# Tuning a nanobody against a DUF1573 protein

The surface this nanobody covered was mostly beta sheet, on a DUF1573 domain-containing protein from Flammeovirgaceae. It offered exposed backbone, some greasy patches, and charges of both signs.

Target sequence: MKIITKYILLFSLFLLTSLSHAQENEEDWQELSIQDGVEFVWMKTSSKISGNLNVVIKVKNTNPYKVFVAFEPTFICSEDKEENQPKEEIYLEADTEPSLHSFRVCTLENEPSVELKNLIIRKEN

Starting nanobody, 126 residues: QVQLVESGGGLVQPGGSLRLSCAASGSDSDLFNMGWYRQAPGKQRELVAHILLDRFIYYADSVKGRFTISRDNAKNTVYLQMNSLKPEDTAVYYCNEASYIIIPPGGITVGGADSWGQGTQVTVSS

This is the structural model for those sequences.
């Protein structure tokens, strides 16, 4: 047991350092919504190229059937500033890869939050 | 201000290969959400390949199996390896961050980037 724990710790440390230099790692995802077997998570990254944040919303269908998903992403950049996006409409098969939705929004100094307005999830035949 | 610099273009014969590079000025740039675009004379700029978070990759149908997008994290550089080049691949190639991108399974939708460098010319001619 002690030997196995030592290897798990070393492996975890190596993965964390590698991910922090190469890309945003998996623990940067924040839960946004779980509704009708569809999971929504989001993360932000910076863009020094544009001077904006990149906000990525990941949509995963965990149902054993195809779904239609529609939502209107809204980004709250600060108390008095919202950035709305057009309605997203997607079909997700069962056991498929997640859908990724990336938006250049807000500015680098913001601490944004995300809302999904007018969320629709419908089983498709 | 961070600038993107495309390089690696040139003149090649049909069936030849080129590797394009997209480098950011400065060591701190994050190239996680990058696309390669091309524009031939008299045509609209089109997305050729896109990489998101170093693992979600899209290719236009016209280049699938011939082009490979990749990222070298140590060099903070994005590459486009172009093999089996055809005259139809002749264009100025640009890298840029998409302002809006959706990658559903098997597809992609992009909103235009609004700031472009000079690009790198690729000419495929016998």
């Amino acid at each position: 047991m002690k030997i196995i724990t030592k290897y798990i710790l070393l492996f975890s440390l190596f993965l964390l350092t590698s991910l922090s230099h190469a890309q945003e790692n998996e623990e940067d995802w924040q839960e946004l919504s779980i509704q009708d077997g569809v999971e929504f998570v989001w993360m932000k990254t910076s863009s020094k190229i544009s001077g904006n944040l990149n906000v990525v919303i990941k949509v995963k269908n965990t149902n054993p059937y195809k779904v239609f998903v529609a939502f209107e992403p809204t980004f709250i950049c600060s108390e008095d500033k919202e950035e709305n996006q057009p309605k997203e409409e997607i079909y997700l098969e069962a056991d498929t890869e997640p859908s990724l939705h990336s938006f250049r929004v807000c500015t680098l100094e913001n601490e944004p939050s995300v809302e999904l307005k007018n969320l629709i999830i419908r089983k498709e035949n | 201000q961070v600038q993107l610099v495309e390089s690696g273009g040139g003149l090649v014969q049909p069936g030849g290969s080129l590797r394009l590079s997209c480098a950011a000025s400065g060591s701190d740039s994050d190239l996680f959400n990058m696309g390669w675009y091309r524009q031939a004379p008299g045509k609209q700029r089109e997305l050729v390949a896109h990489i998101l978070l170093d693992r979600f990759i899209y290719y236009a149908d016209s280049v699938k199996g011939r082009f490979t997008i990749s990222r070298d994290n140590a060099k903070n550089t994005v590459y486009l390896q172009m093999n089996s080049l055809k005259p139809e691949d002749t264009a100025v190639y640009y890298c840029n961050e998409a302002s809006y991108i959706i990658i559903p399974p098997g597809g992609i939708t992009v909103g235009g980037a609004d700031s472009w460098g000079q690009g790198t010319q690729v000419t495929v001619s016998s």

Numbering runs sequentially along each chain, with no antibody scheme. The binder's CDR3 lay along a target strand, making backbone hydrogen bonds to the target's L100, S102 and R104. CDR1 and CDR2 sat alongside, and the framework rested against the target's K48 and I49.

All structures and outcomes here are a model's predictions, and none was measured.

## Trial 1: R55→P

The binder's R55, in CDR2, only grazed the target's Q23 and W29. With R55→P, the predicted complex was weaker, so the starting design stayed. Proline brushed the target's E24, and the binder's L53 lost contact with the target's M43. Proline's rigid backbone may have bent the loop unfavorably.

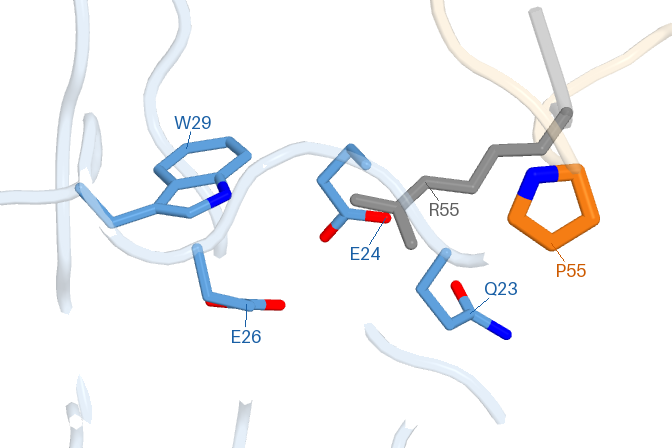
R55→P near target Q23, E24 and W29, with the old side chain gray, the new one orange and the target's residues blue. Each close-up shows one of several predicted models, with close polar atoms joined by dashes; some don't hold up in repeat predictions, and the text doesn't count them.

## Trial 2: Y100→G

In CDR3, the binder's Y100 hydrogen-bonded to the target's E88 and leaned on both E88 and F103. Y100→G made for a worse binder in the model and was dropped. Glycine merely skimmed the target's S102, and the pose shifted, trading the framework contacts for new CDR1 ones. The site probably needed a side chain long enough to cover the target's F103.

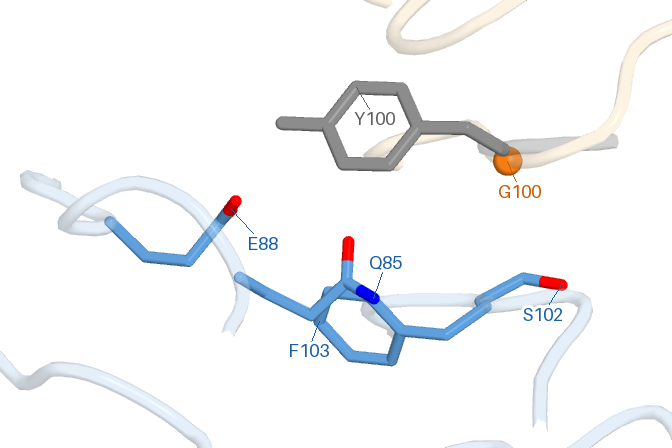
Y100→G beside target E88, S102 and F103.

## Trial 3: I102→T

The binder's I102, also in CDR3, rested against the target's E88 and H101. For I102→T, predicted affinity was lower, and the change was set aside. Threonine stayed against H101 and formed a hydrogen bond to E88. In this setting, the new bond apparently did not repay the lost nonpolar contact.

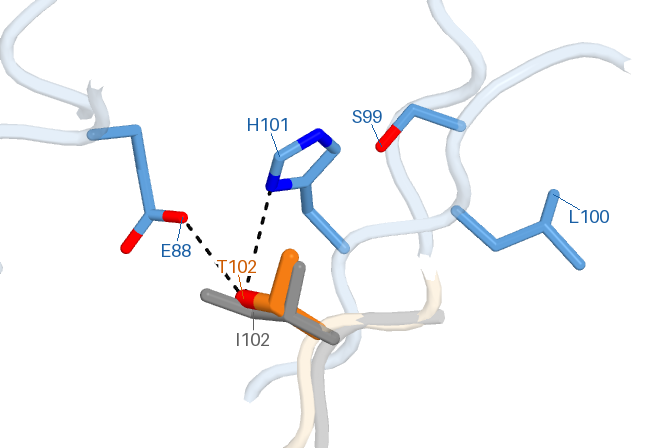
I102→T beside target E88 and H101.

## Trial 4: I101→V

The binder's I101 paired its backbone with the target's S102 and pressed against that residue. Relative to the starting design, I101→V strengthened the modelled association, giving a new best design so far. Valine kept the backbone bond but lost the packing, and the salt bridge from the binder's D114 to the target's R104 disappeared. The contacts do not explain the gain, though valine is a compact residue well suited to strands.

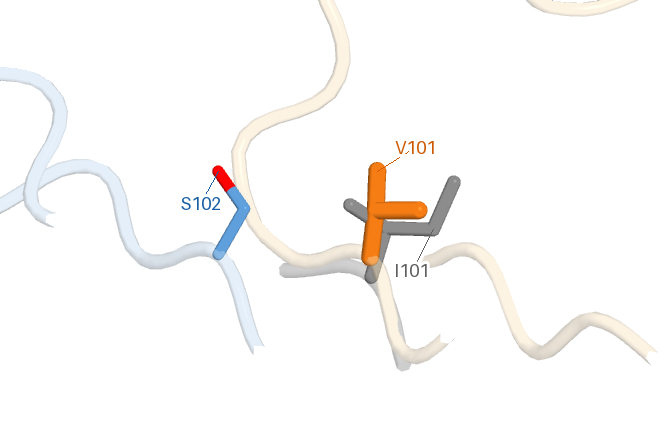
I101→V opposite target S102.

## Trial 5: S99→K

The binder's S99 lay against the target's R104 and shared a backbone hydrogen bond with it. Under S99→K, predicted binding was essentially unaffected, so serine stayed. Lysine preserved both interactions while bringing a positive charge close to the arginine. The backbone bond probably mattered more here than the side chain.

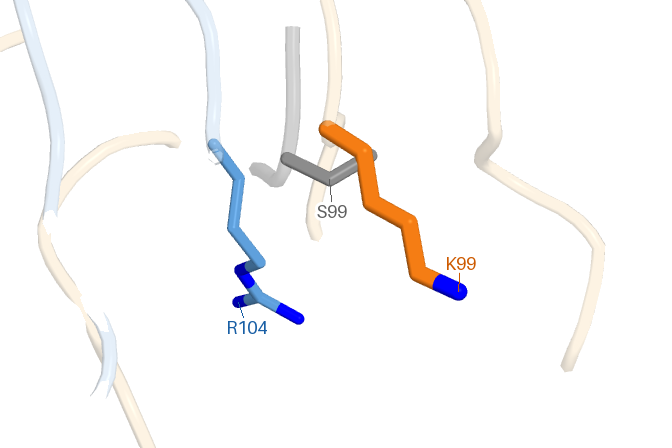
S99→K next to target R104.

## Trial 6: Y100→R and I102→T

The binder's Y100 was hydrogen-bonded to the target's E88 and touched F103, while its I102 sat against the target's E88 and H101. Together, Y100→R and I102→T pushed predicted binding upward, and both joined V101 in the best design so far.

Arginine lay across the target's P86 and F103, and threonine supplied a hydrogen bond to E88. The pose shifted, with the binder's D30 bonding to the target's N52 and its F32 settling on the target's S46 and S47. Threonine had hurt in trial 3, so its value may depend on its neighbors, perhaps because it no longer shared E88 with tyrosine. Arginine was never tested alone, so the gain belongs to the pair.

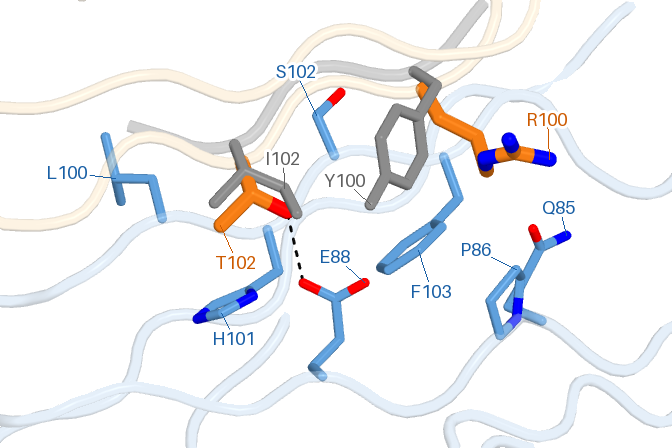
Y100→R and I102→T beside target P86, E88, H101 and F103.

## Trial 7: S99→R and P105→G

The binder's S99 was paired with the target's R104, and its P105 nestled among the target's L92, T96 and S99. When S99→R and P105→G were introduced, the modelled complex was far weaker, and neither was kept. Arginine retained serine's interactions, but glycine found no lasting contact. Since lysine had been tolerated at 99, losing proline's ring and rigidity is the likelier cause, although neither change was isolated.

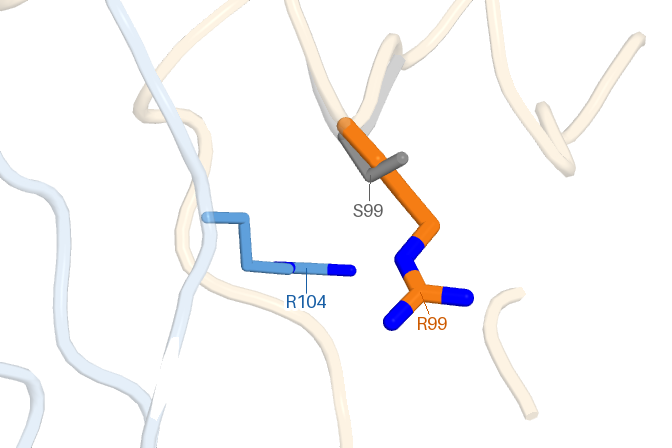
S99→R next to target R104.

## Trial 8: D30→G

In CDR1, the binder's D30 hydrogen-bonded to the target's N52 and formed a salt bridge with R104. D30→G gave a worse predicted binder and was discarded. Glycine held on to nothing, and the binder's F32 slipped off the target's S46, S47 and N52. The aspartate probably helped anchor CDR1 to this polar, positively charged patch.

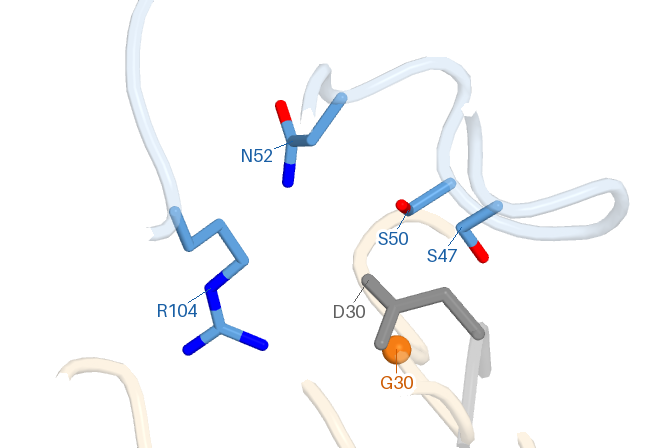
D30→G near target N52 and R104.

## Trial 9: L52→Y

The binder's L52, in CDR2, sat against the target's V56 and S102. With L52→Y, computed affinity was much lower, so leucine stayed. Tyrosine touched the same residues, while the binder's F32 lost contact with the target's L53. That small difference hardly explains so large a drop, but the ring may have been too bulky for the space.

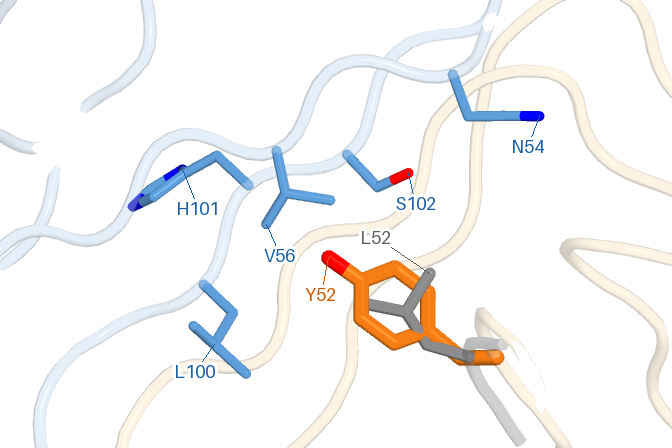
L52→Y against target V56 and S102.

## Trial 10: S27→G

The binder's S27, in CDR1, had only glancing contact with the target's I49 and S50. Compared with the best design so far, S27→G did not appreciably alter the predicted association and was not adopted. Glycine was just as peripheral, suggesting that the serine side chain contributed little.

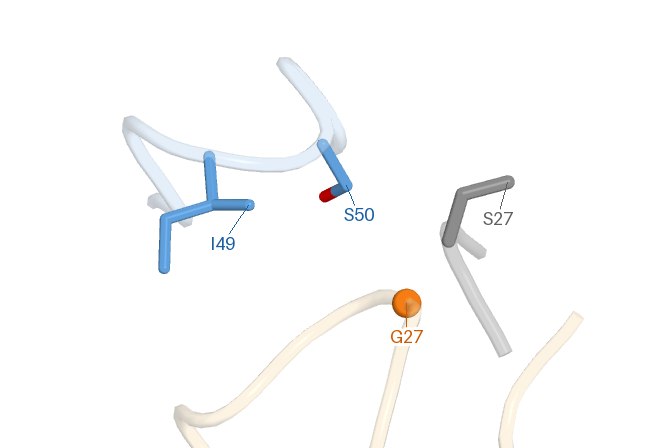
S27→G near target I49 and S50.

## Trial 11: S27→T and F56→S

The binder's S27 skimmed the target's I49 and S50, while its F56, in CDR2, covered the target's L100. Under S27→T and F56→S, modelled binding was worse, and both were dropped. Threonine remained at the fringe, and serine scarcely reached L100. The binder's T102 gained a hydrogen bond to the target's H101. Uncovering the greasy leucine seems the likelier cost, given the earlier tolerance at 27, but the pair was not separated.

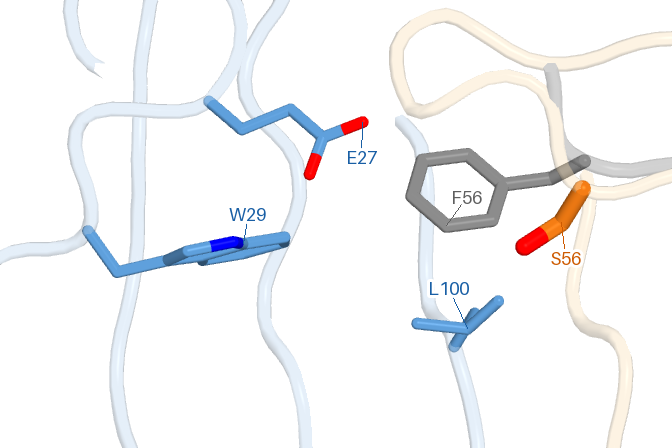
F56→S near target W29 and L100.

## Trial 12: L53→F

The binder's L53, in CDR2, rested on the target's T45. L53→F pushed predicted binding downward and was not kept. The ring left T45 for the target's M43 and V56. Those are reasonable hydrophobic partners, so the contacts offer no clear explanation; leucine's shape may simply have fitted better.

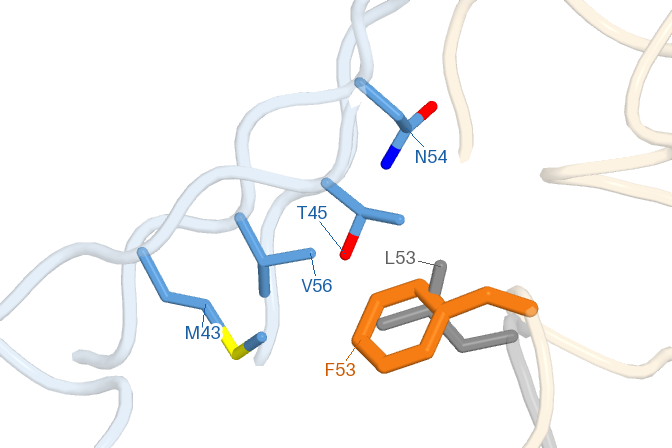
L53→F among target M43, T45 and V56.

## Trial 13: T102→N

The binder's T102 hydrogen-bonded to the target's E88 and lay against H101. When T102→N was introduced, the computed complex was weaker, so threonine stayed. Asparagine made the same contacts, which leaves the reason uncertain. Threonine and the original isoleucine both branch at the beta carbon and favor an extended strand, a preference asparagine lacks.

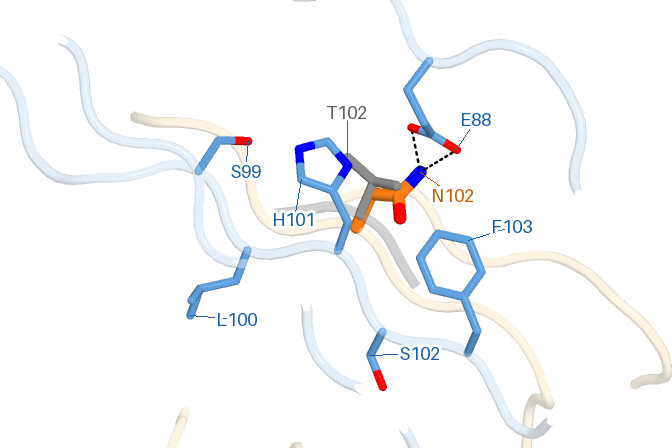
T102→N beside target E88 and H101.

## Trial 14: S99→G and V101→G

The binder's S99 and V101 made backbone hydrogen bonds to the target's R104 and S102, respectively, with serine also pressing on R104. S99→G and V101→G made for a worse binder in the prediction and were discarded. The backbone bonds survived, but the packing at 99 vanished. The binder's D30 released the target's N52, and its F32 moved from the target's T45 and S46 toward S102 and F103. The flexible glycines may have loosened the strand, though neither can be blamed individually.

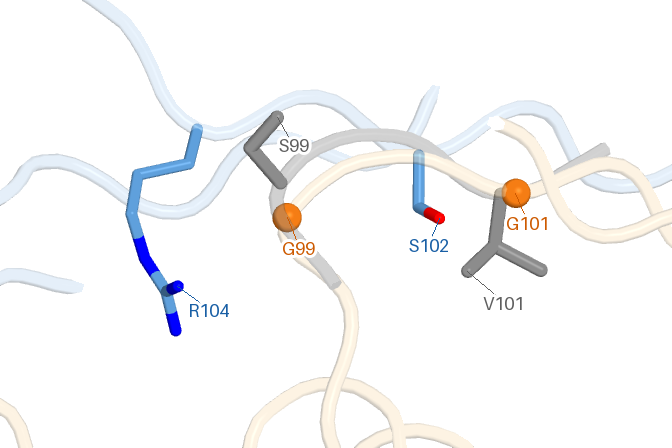
S99→G and V101→G opposite target R104 and S102.

## Trial 15: L52→I

The binder's L52 was in contact with the target's V56 and S102. For L52→I, predicted affinity was higher, and this became the best design so far. Isoleucine touched only S102, while the binder's D30 gained a hydrogen bond to the target's S47 and settled against N52. Taken with the tyrosine result, this suggests a site sensitive to shape, where a compact branched side chain may let CDR1 seat better.

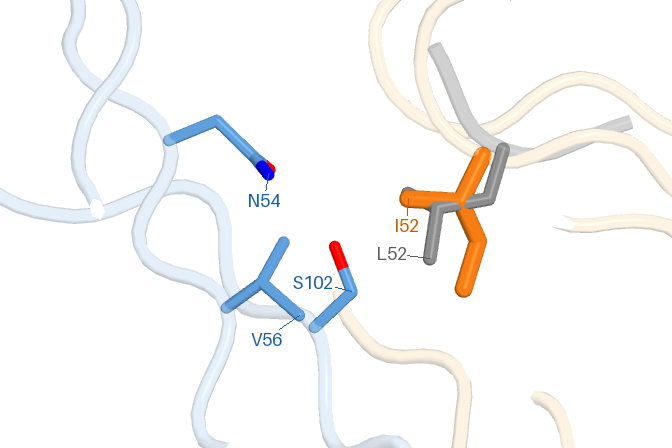
L52→I near target V56 and S102.

## Trial 16: D28→G

The binder's D28, in CDR1, only brushed the target's I49. D28→G left the modelled association much as it was and was not carried forward. Glycine lightly touched the target's I49 and S50. In this pose, the aspartate apparently had little to do.

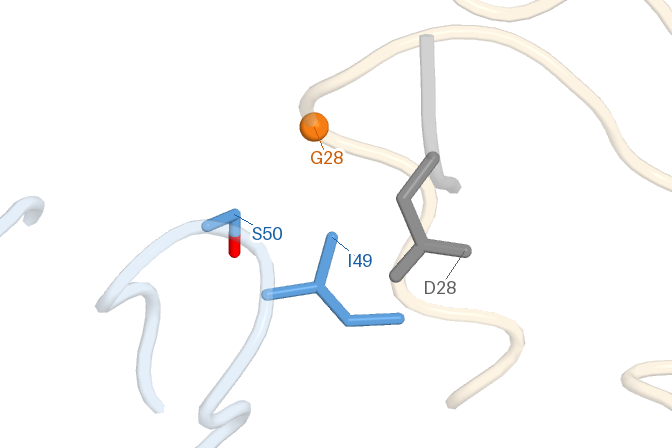
D28→G near target I49 and S50, with the old binder laid onto the new pose.

## Trial 17: F32→L

The binder's F32, in CDR1, spread over the target's T45, S46, S47, N52, L53, N54 and R104. Under F32→L, predicted binding was about the same, so phenylalanine stayed. Leucine reached only R104, and the binder's D30 lost its hydrogen bonds to the target's S50 and N52. The binder's D28 took over those bonds and moved against R104, which may have compensated.

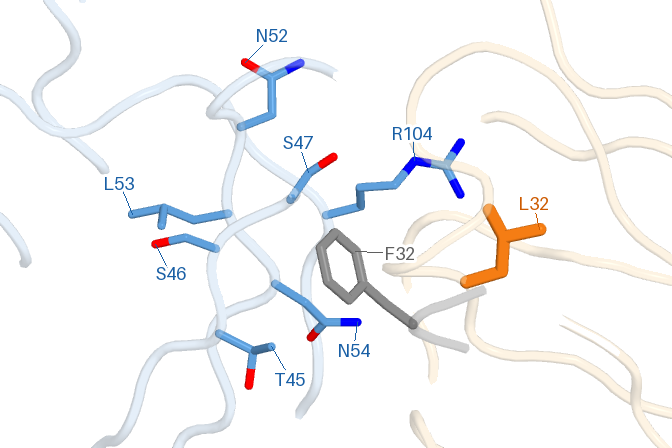
F32→L among target T45, S47, N52, N54 and R104.

## The final design

The best design overall came from trial 15 and carried L52→I, Y100→R, I101→V and I102→T. It was predicted to bind far better than the start, with a confidently modelled interface.

Final sequence: QVQLVESGGGLVQPGGSLRLSCAASGSDSDLFNMGWYRQAPGKQRELVAHIILDRFIYYADSVKGRFTISRDNAKNTVYLQMNSLKPEDTAVYYCNEASRVTIPPGGITVGGADSWGQGTQVTVSS

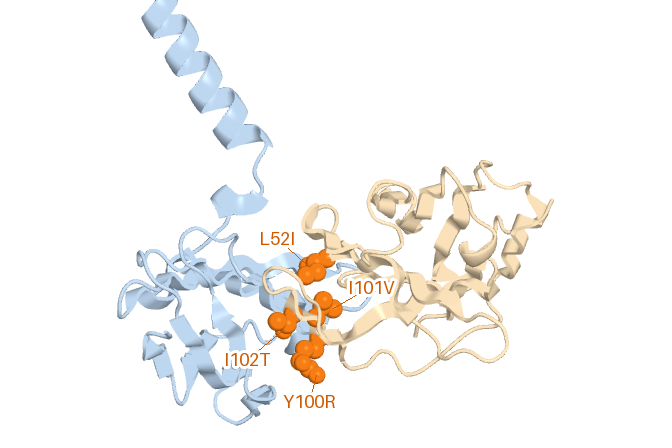
The final complex, with the target pale blue, the binder pale orange and the side chains that differ from the start as orange spheres.

## What this target wants

The predictions favor a CDR3 strand whose positions 99, 101 and 103 pair with the backbone of the target's R104, S102 and L100. Along the binder's strand, they favor valine at 101 and arginine at 100 together with threonine at 102. In the final model, that arginine covered the target's P86 and F103 and formed a salt bridge with E88, which threonine also bonded. The binder's P105 seems worth keeping against the target's L92 and T96, as does its E97, salt-bridged to the target's R104, though E97 was never varied.

In the binder's CDR2, the predictions favor isoleucine at 52, leucine at 53 and probably an aromatic ring at 56, over the target's W29 and L100. In CDR1, they favor aspartate at 30, bonding to the target's S47, S50 and N52. Binder position 32 accepted phenylalanine or leucine, and 27 and 28 tolerated glycine.

The changes to avoid in the binder, by these predictions, are aromatic rings at 52 or 53, proline at 55, asparagine at 102, and glycine at 30 or within the contacting stretch of CDR3.